# Nanobody variants against a DUF4404 family protein

The target is a DUF4404 family protein from Gemmatimonadota.

Target sequence: MTETQERLRQRLSAIHAEALRVHDSPVRADQLSAQIQEIHAGLPDAEVGDEQRIRITGSLEDALRVLRRDDDGREAARHLQAALGQLDGGGPRRPSPFLDD

Starting nanobody, numbered sequentially like the target: QVQLQESGGGLVQAGGSLRLSCAASGTTFDIRVRGWYRQAPGKERELVAGITILGAAEYADSVKSRFTISRDNAKNTVYLQMNSLKPEDTAVYYCAAFRNLPNGANYWGQGTQVTVSS

The two are predicted to dock like this:
Amino acid sequence: MTETQERLRQRLSAIHAEALRVHDSPVRADQLSAQIQEIHAGLPDAEVGDEQRIRITGSLEDALRVLRRDDDGREAARHLQAALGQLDGGGPRRPSPFLDD
Amino acid sequence: QVQLQESGGGLVQAGGSLRLSCAASGTTFDIRVRGWYRQAPGKERELVAGITILGAAEYADSVKSRFTISRDNAKNTVYLQMNSLKPEDTAVYYCAAFRNLPNGANYWGQGTQVTVSS
Repeated sequence: MTETQERLRQRLSAIHAEALRVHDSPVRADQLSAQIQEIHAGLPDAEVGDEQRIRITGSLEDALRVLRRDDDGREAARHLQAALGQLDGGGPRRPSPFLDD
Repeated sequence: QVQLQESGGGLVQAGGSLRLSCAASGTTFDIRVRGWYRQAPGKERELVAGITILGAAEYADSVKSRFTISRDNAKNTVYLQMNSLKPEDTAVYYCAAFRNLPNGANYWGQGTQVTVSS
């Protein structure tokens, strides 16, 4: 199934909102992890740019790490926010090679 | 703070190979995505290859099958093996390191020139 950028944004936004409510709940953390894993598995086929894909992949890996380690939805939400930020860029707006971001 | 040191660039004939290296030092344990970018004169910088700490890799279509990104986590070093080089691969190659956080700092090397003669 090919996932458009807009659908990916909608799914990440919903998961981000749910992550903000997850703390001290292994069941909810497992449910959230399964949703993130599904998005992660679909990223190779998603209609996003190469830079967006690798950056989102890294952010989803980190979100899963903290959920599985700590059941920490708030920390996972920080990583999901970073993933959403890659979609907000829309394309390669790049800093100069002589400037930091 | 993170410092990136590139090496391995140079002049090579079309069809040849080069291996770029990028060693990272400093506060690196929360740097989870590394990549190589390139910029040719008059063009925007573009992603060439990226790799996560878990080994997921992404490549630009123009280099797929010819270039391989890899990492040695014990040495904090990423590599770009460039085979079957073409004149259109001529560019300054930059390594990059990214945190997966909102407002997370991005780090760039100084760049290394790769020139492919026909």

However plausible they look, all structures and binding effects here are computed, not measured.

## E58Q and A105D

What do E58Q in CDR2 and A105D in CDR3 do? The variant scores above the starting design, and both are kept. Binder E58 forms a salt bridge with target R53 but sits near the like charge of target D50. Neutral glutamine hydrogen-bonds to D50 instead, probably relieving repulsion. Position 105 has no steady contact either way, though neither replacement is tested alone.

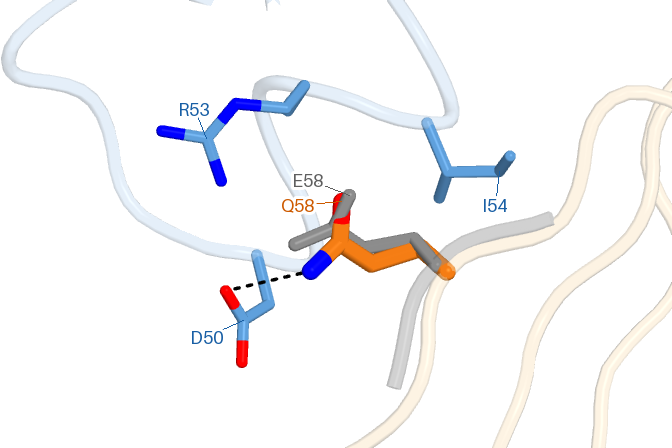
E58Q beside target D50, R53 and I54, with the old side chain gray, the new one orange and target residues blue. Only one of the repeated predictions is pictured each time, with dashes for its possible hydrogen bonds; the discussion ignores those that don't recur across predictions.

## R32Q

How does R32Q fare in CDR1? Predicted binding is stronger, so it stays. Arginine pairs with target D62 but crowds the positive charge of target R65. Glutamine hydrogen-bonds to the target's E61, D62 and G58 backbone, suggesting that a neutral amide suits this patch of mixed charges.

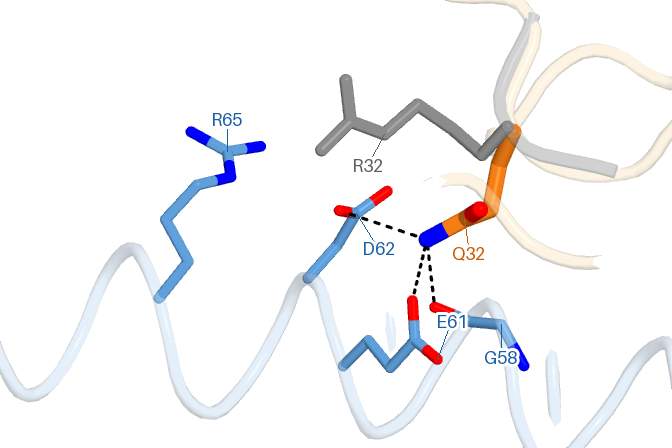
R32Q with target G58, E61, D62 and R65.

## N100H

Does CDR3 accept N100H? The variant is far inferior by the score and is dropped. Asparagine hydrogen-bonds to target S59 and, through backbone, to target H79. Histidine trades both bonds for one to target D62, perhaps because its ring fits poorly.

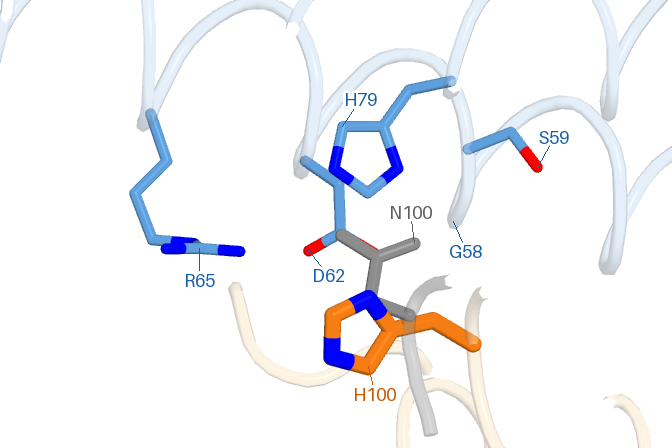
N100H among target S59, D62 and H79.

## Q32R, A56S and Q58E

What if Q32R and Q58E restore the original charges, alongside A56S in CDR2? The variant scores far below the best design so far. Serine gains a hydrogen bond to target E61 and both salt bridges return. But the glutamines' hydrogen bonds vanish and binder R32 again neighbors target R65, which probably outweighs those gains.

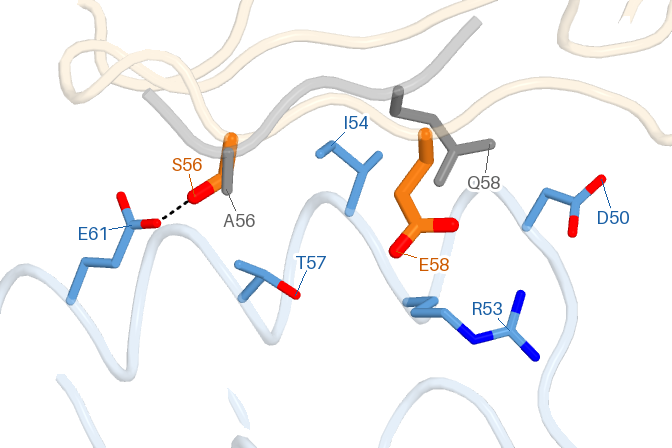
Q58E and A56S near target D50, R53, I54 and E61.

## N100D

How does N100D compare? It outperforms the best design so far in silico and is carried forward. The pose shifts, with aspartate hydrogen-bonding to target S59 and H79 and resting against target A82, while binder L101 reaches target R78. A short carboxylate appears well placed to accept both bonds, even though binder Q32 loses two of its own.

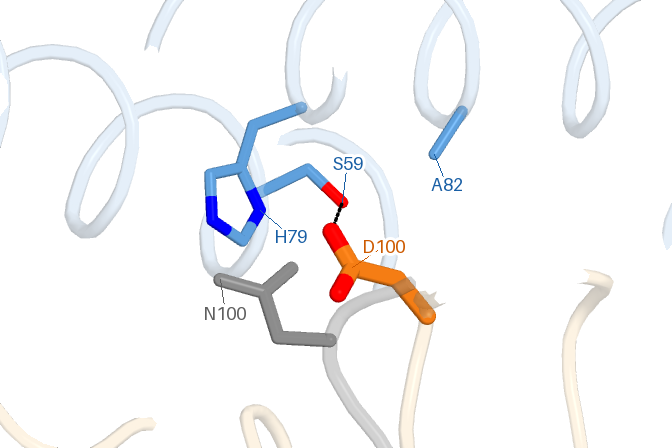
N100D with target S59, H79 and A82, the old binder overlaid on the new pose.

## L54Q, Q58L and D105L

What comes of L54Q, Q58L and D105L together? The score is essentially unchanged, and none is kept. Binder Q54 preserves the backbone hydrogen bond to target E61, and position 105 stays peripheral. Binder L58 lies against target D50, R53 and I54 without hydrogen bonds, so packing may substitute for them.

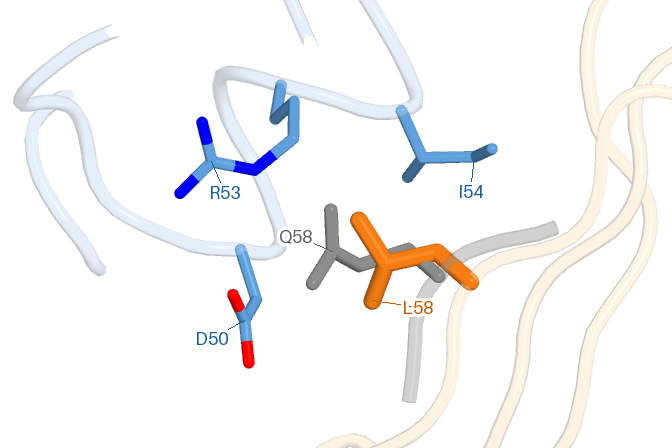
Q58L against target D50, R53 and I54.

## Q32R

What does Q32R do alone? It is predicted to destabilize the complex. Arginine replaces the hydrogen bond to target D62 with a salt bridge, but presses against target R65, and binder V33 loses contact with target I54. Repulsion from R65 is a likely cost.

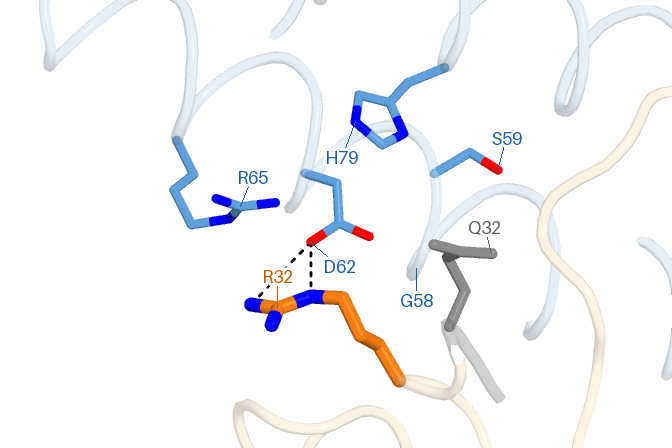
Q32R near target G58, D62 and R65.

## G50R, T52N and Y107R

Can the binder take G50R and T52N in CDR2 with Y107R in CDR3? Predicted binding is much weaker, and no reliable pose emerges. In the best design so far, binder T52 hydrogen-bonds to target E61 and packs along that helix, while binder G50 grazes target I54. Arginine may not fit there, but the three effects cannot be separated.

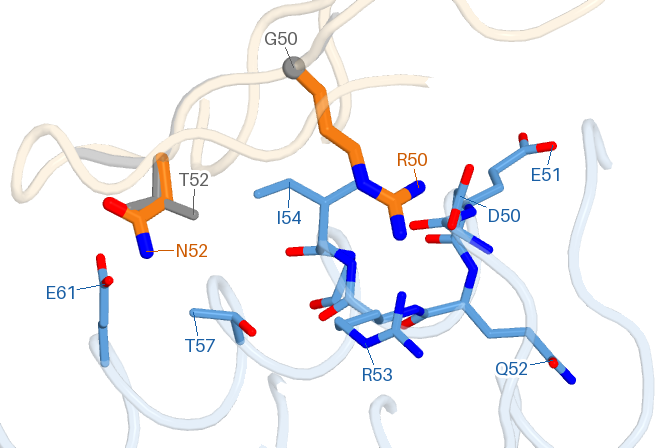
T52N and G50R near target I54, T57 and E61, the variant overlaid on the earlier pose.

## Q58E and L101G

What happens when Q58E accompanies L101G in CDR3? The variant underperforms badly in silico. Glutamate regains the salt bridge to target R53 but faces acidic target D50, and glycine gives up leucine's packing against target R78 and H79. Both plausibly contribute.

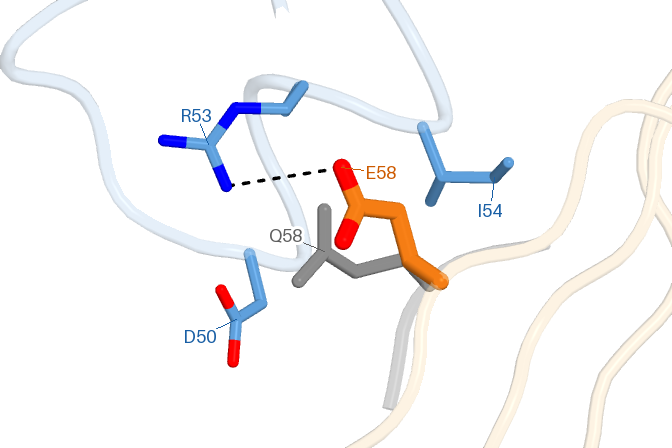
Q58E beside target D50, R53 and I54.

## D100E and G104N

How do D100E and G104N fare in CDR3? They score below the best design so far. Glutamate keeps the hydrogen bonds to target S59 and H79, but the longer side chain comes near target D62, possibly adding repulsion. Binder N104 only brushes the target.

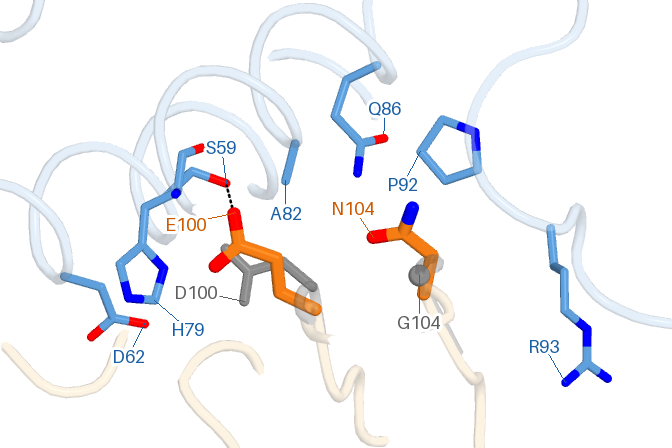
D100E and G104N with target S59, D62, H79, Q86 and R93.

## Q58E, L101T and N106A

What about Q58E with L101T and N106A in CDR3? Predicted binding is weaker. Binder E58 again sits by target D50. Threonine exchanges packing on target R78 and H79 for a backbone hydrogen bond to target Q86, and alanine loses asparagine's bonds to target R55 and R94. Any of these could be responsible.

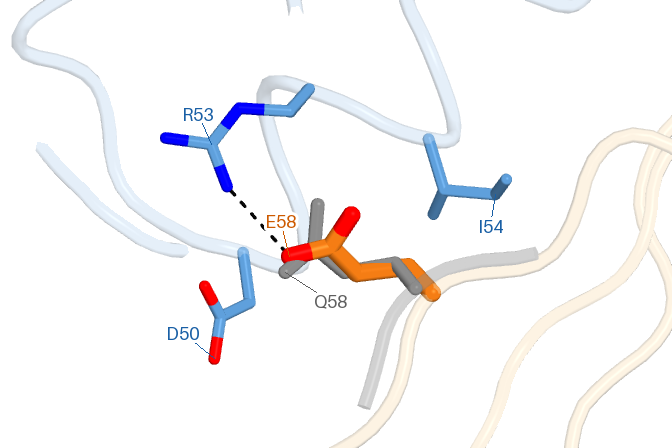
Q58E next to target D50, R53 and I54.

## I53N, L101Y and N103E

Does combining I53N in CDR2 with L101Y and N103E in CDR3 help? The variant is inferior by the score. Binder positions 53 and 103 make little contact before or after. Tyrosine fails to hold leucine's place against target R78 and H79, and binder N106 loses its bond to target R55, suggesting a disturbed loop.

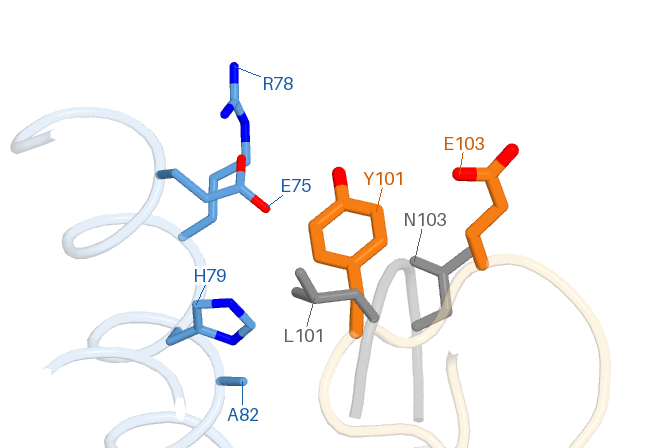
L101Y and N103E, shown with target R78, H79 and A82.

## G50D, L54V and Y107L

Where do G50D, L54V and Y107L lead? The variant scores far below the best design so far and has no dependable pose to explain why. Binder G50 and Y107 hardly contact the target, yet both variants replacing them do very poorly. They might need to stay for reasons of space or loop shape.

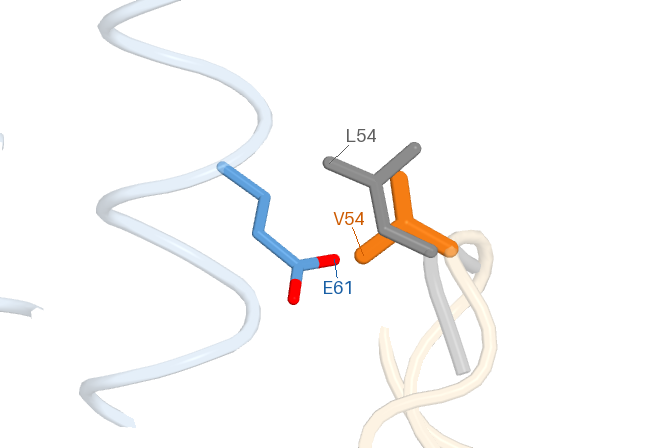
L54V near target E61, the variant overlaid on the earlier pose.

## Y59F and D100Y

What is the effect of Y59F in CDR2 with D100Y? The pair is predicted to destabilize the complex severely, leaving the pose uncertain. Binder Y59 only skims target D50, so losing aspartate's bonds to target S59 and H79 is the likelier cause.

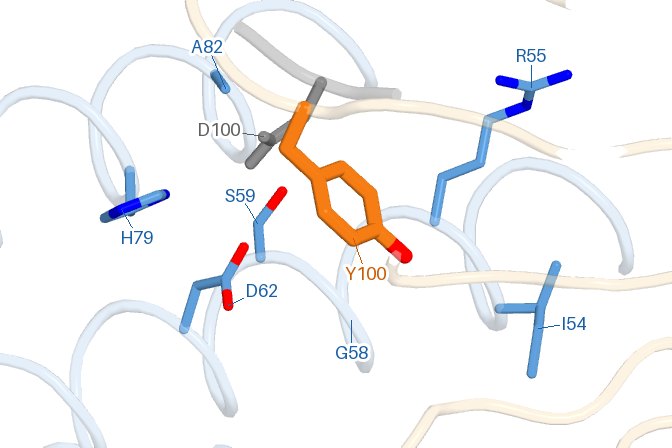
D100Y with target S59, D62, H79 and A82.

## L101M and N106T

Do L101M and N106T change anything? The variant scores about level with the best design so far and is not kept. Methionine packs against target R78 and H79 as leucine does. Threonine retains the hydrogen bond to target R55 while letting go of target P92 and R94, hinting that those loop contacts are dispensable.

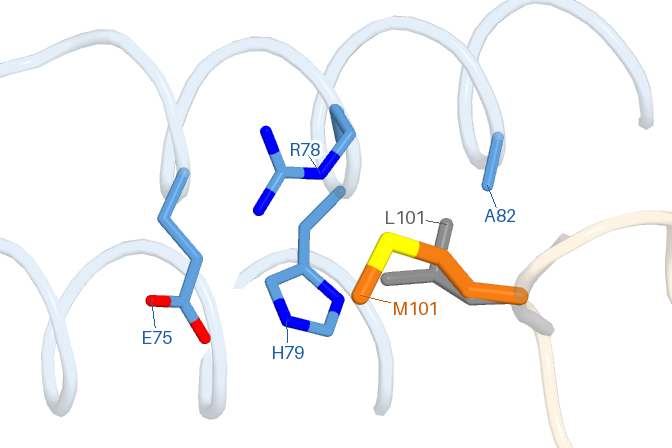
L101M against target R78 and H79.

## D100H and N103D

How does D100H fare with N103D? Predicted binding is far weaker. Histidine merely grazes target D62 and H79, aspartate's hydrogen bonds are gone, and binder L101 slips off target R78. Binder D103 makes no lasting contact, so suspicion falls on the ring, as with N100H.

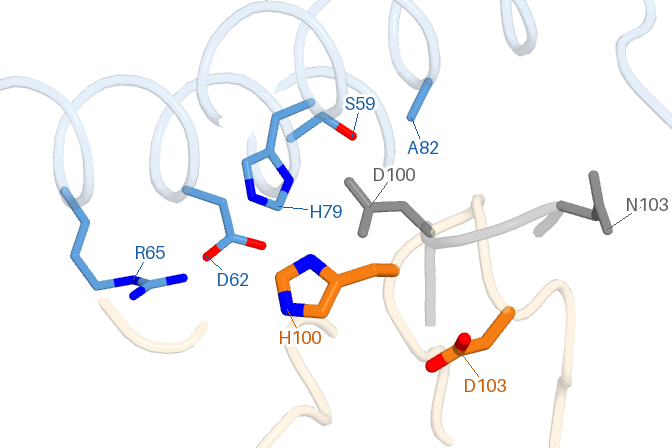
D100H and N103D, shown with target S59, D62 and H79.

## D100Y

And D100Y by itself? It underperforms by a wide margin in silico, with no trustworthy pose. This replacement is thus enough for a large drop without Y59F. The site between target S59 and H79 appears to need a small polar side chain.

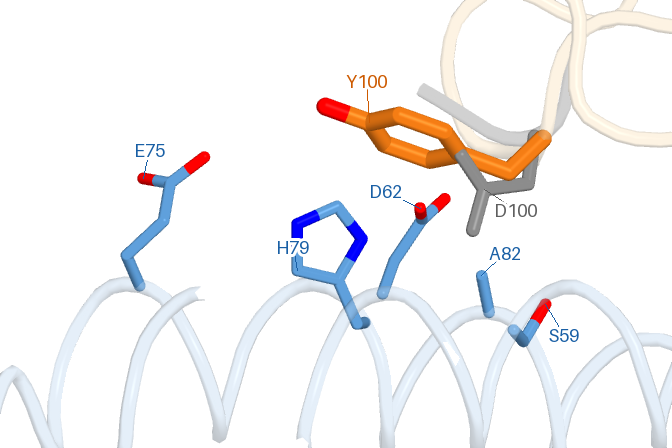
D100Y among target S59, H79 and A82.

## L54A, N103V and N106T

What do L54A, N103V and N106T do together? The variant is superior by the score, and all three are kept. Alanine nearly withdraws from target E61, valine has no steady contact, and threonine keeps the bond to target R55. Binder Q32 regains its hydrogen bond to the target's G58 backbone, but the contacts do not clearly explain the gain.

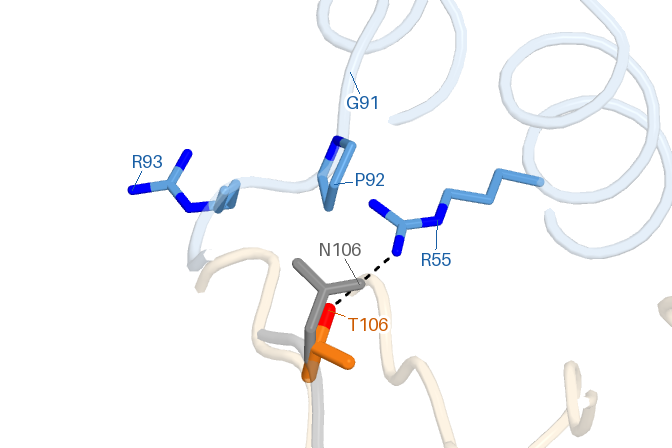
N106T with target R55, P92 and R93.

## The best design and what the target favors

That last variant is the best overall and scores far above the start. It carries R32Q, L54A, E58Q, N100D, N103V, A105D and N106T.

Final sequence: QVQLQESGGGLVQAGGSLRLSCAASGTTFDIQVRGWYRQAPGKERELVAGITIAGAAQYADSVKSRFTISRDNAKNTVYLQMNSLKPEDTAVYYCAAFRDLPVGDTYWGQGTQVTVSS

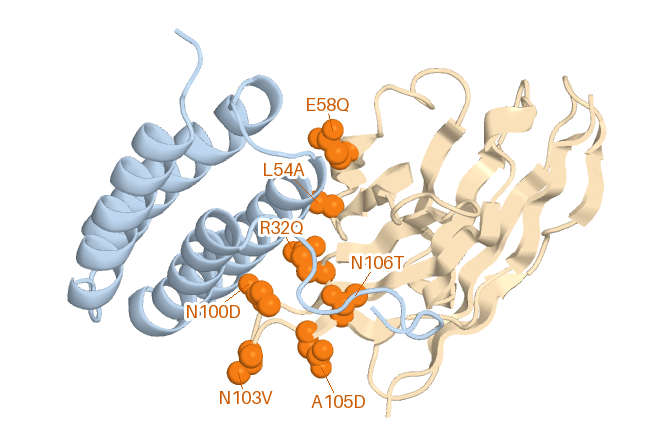
The final complex, with the target pale blue, the binder pale orange and side chains that differ from the start as orange spheres.

The predictions favor neutral side chains where the target mixes charges: glutamine at binder position 32, near target D62 and R65, and at 58, near target D50 and R53. Position 100 does best with aspartate bridging target S59 and H79, despite nearby D62. Position 101 suits leucine or methionine against target R78 and H79, and 106 a small polar residue that bonds to target R55.

Several unchanged binder residues support this interface. Y37 and L47 meet target E51, V33 covers target I54, T52 bonds to target E61, F98 lies against target R55, and W108 against target P97.

The predictions argue against arginine at binder position 32, glutamate at 58 and rings at 100. Less certainly, they disfavor glutamate at 100, glycine, threonine or tyrosine at 101, and replacing binder G50 or Y107.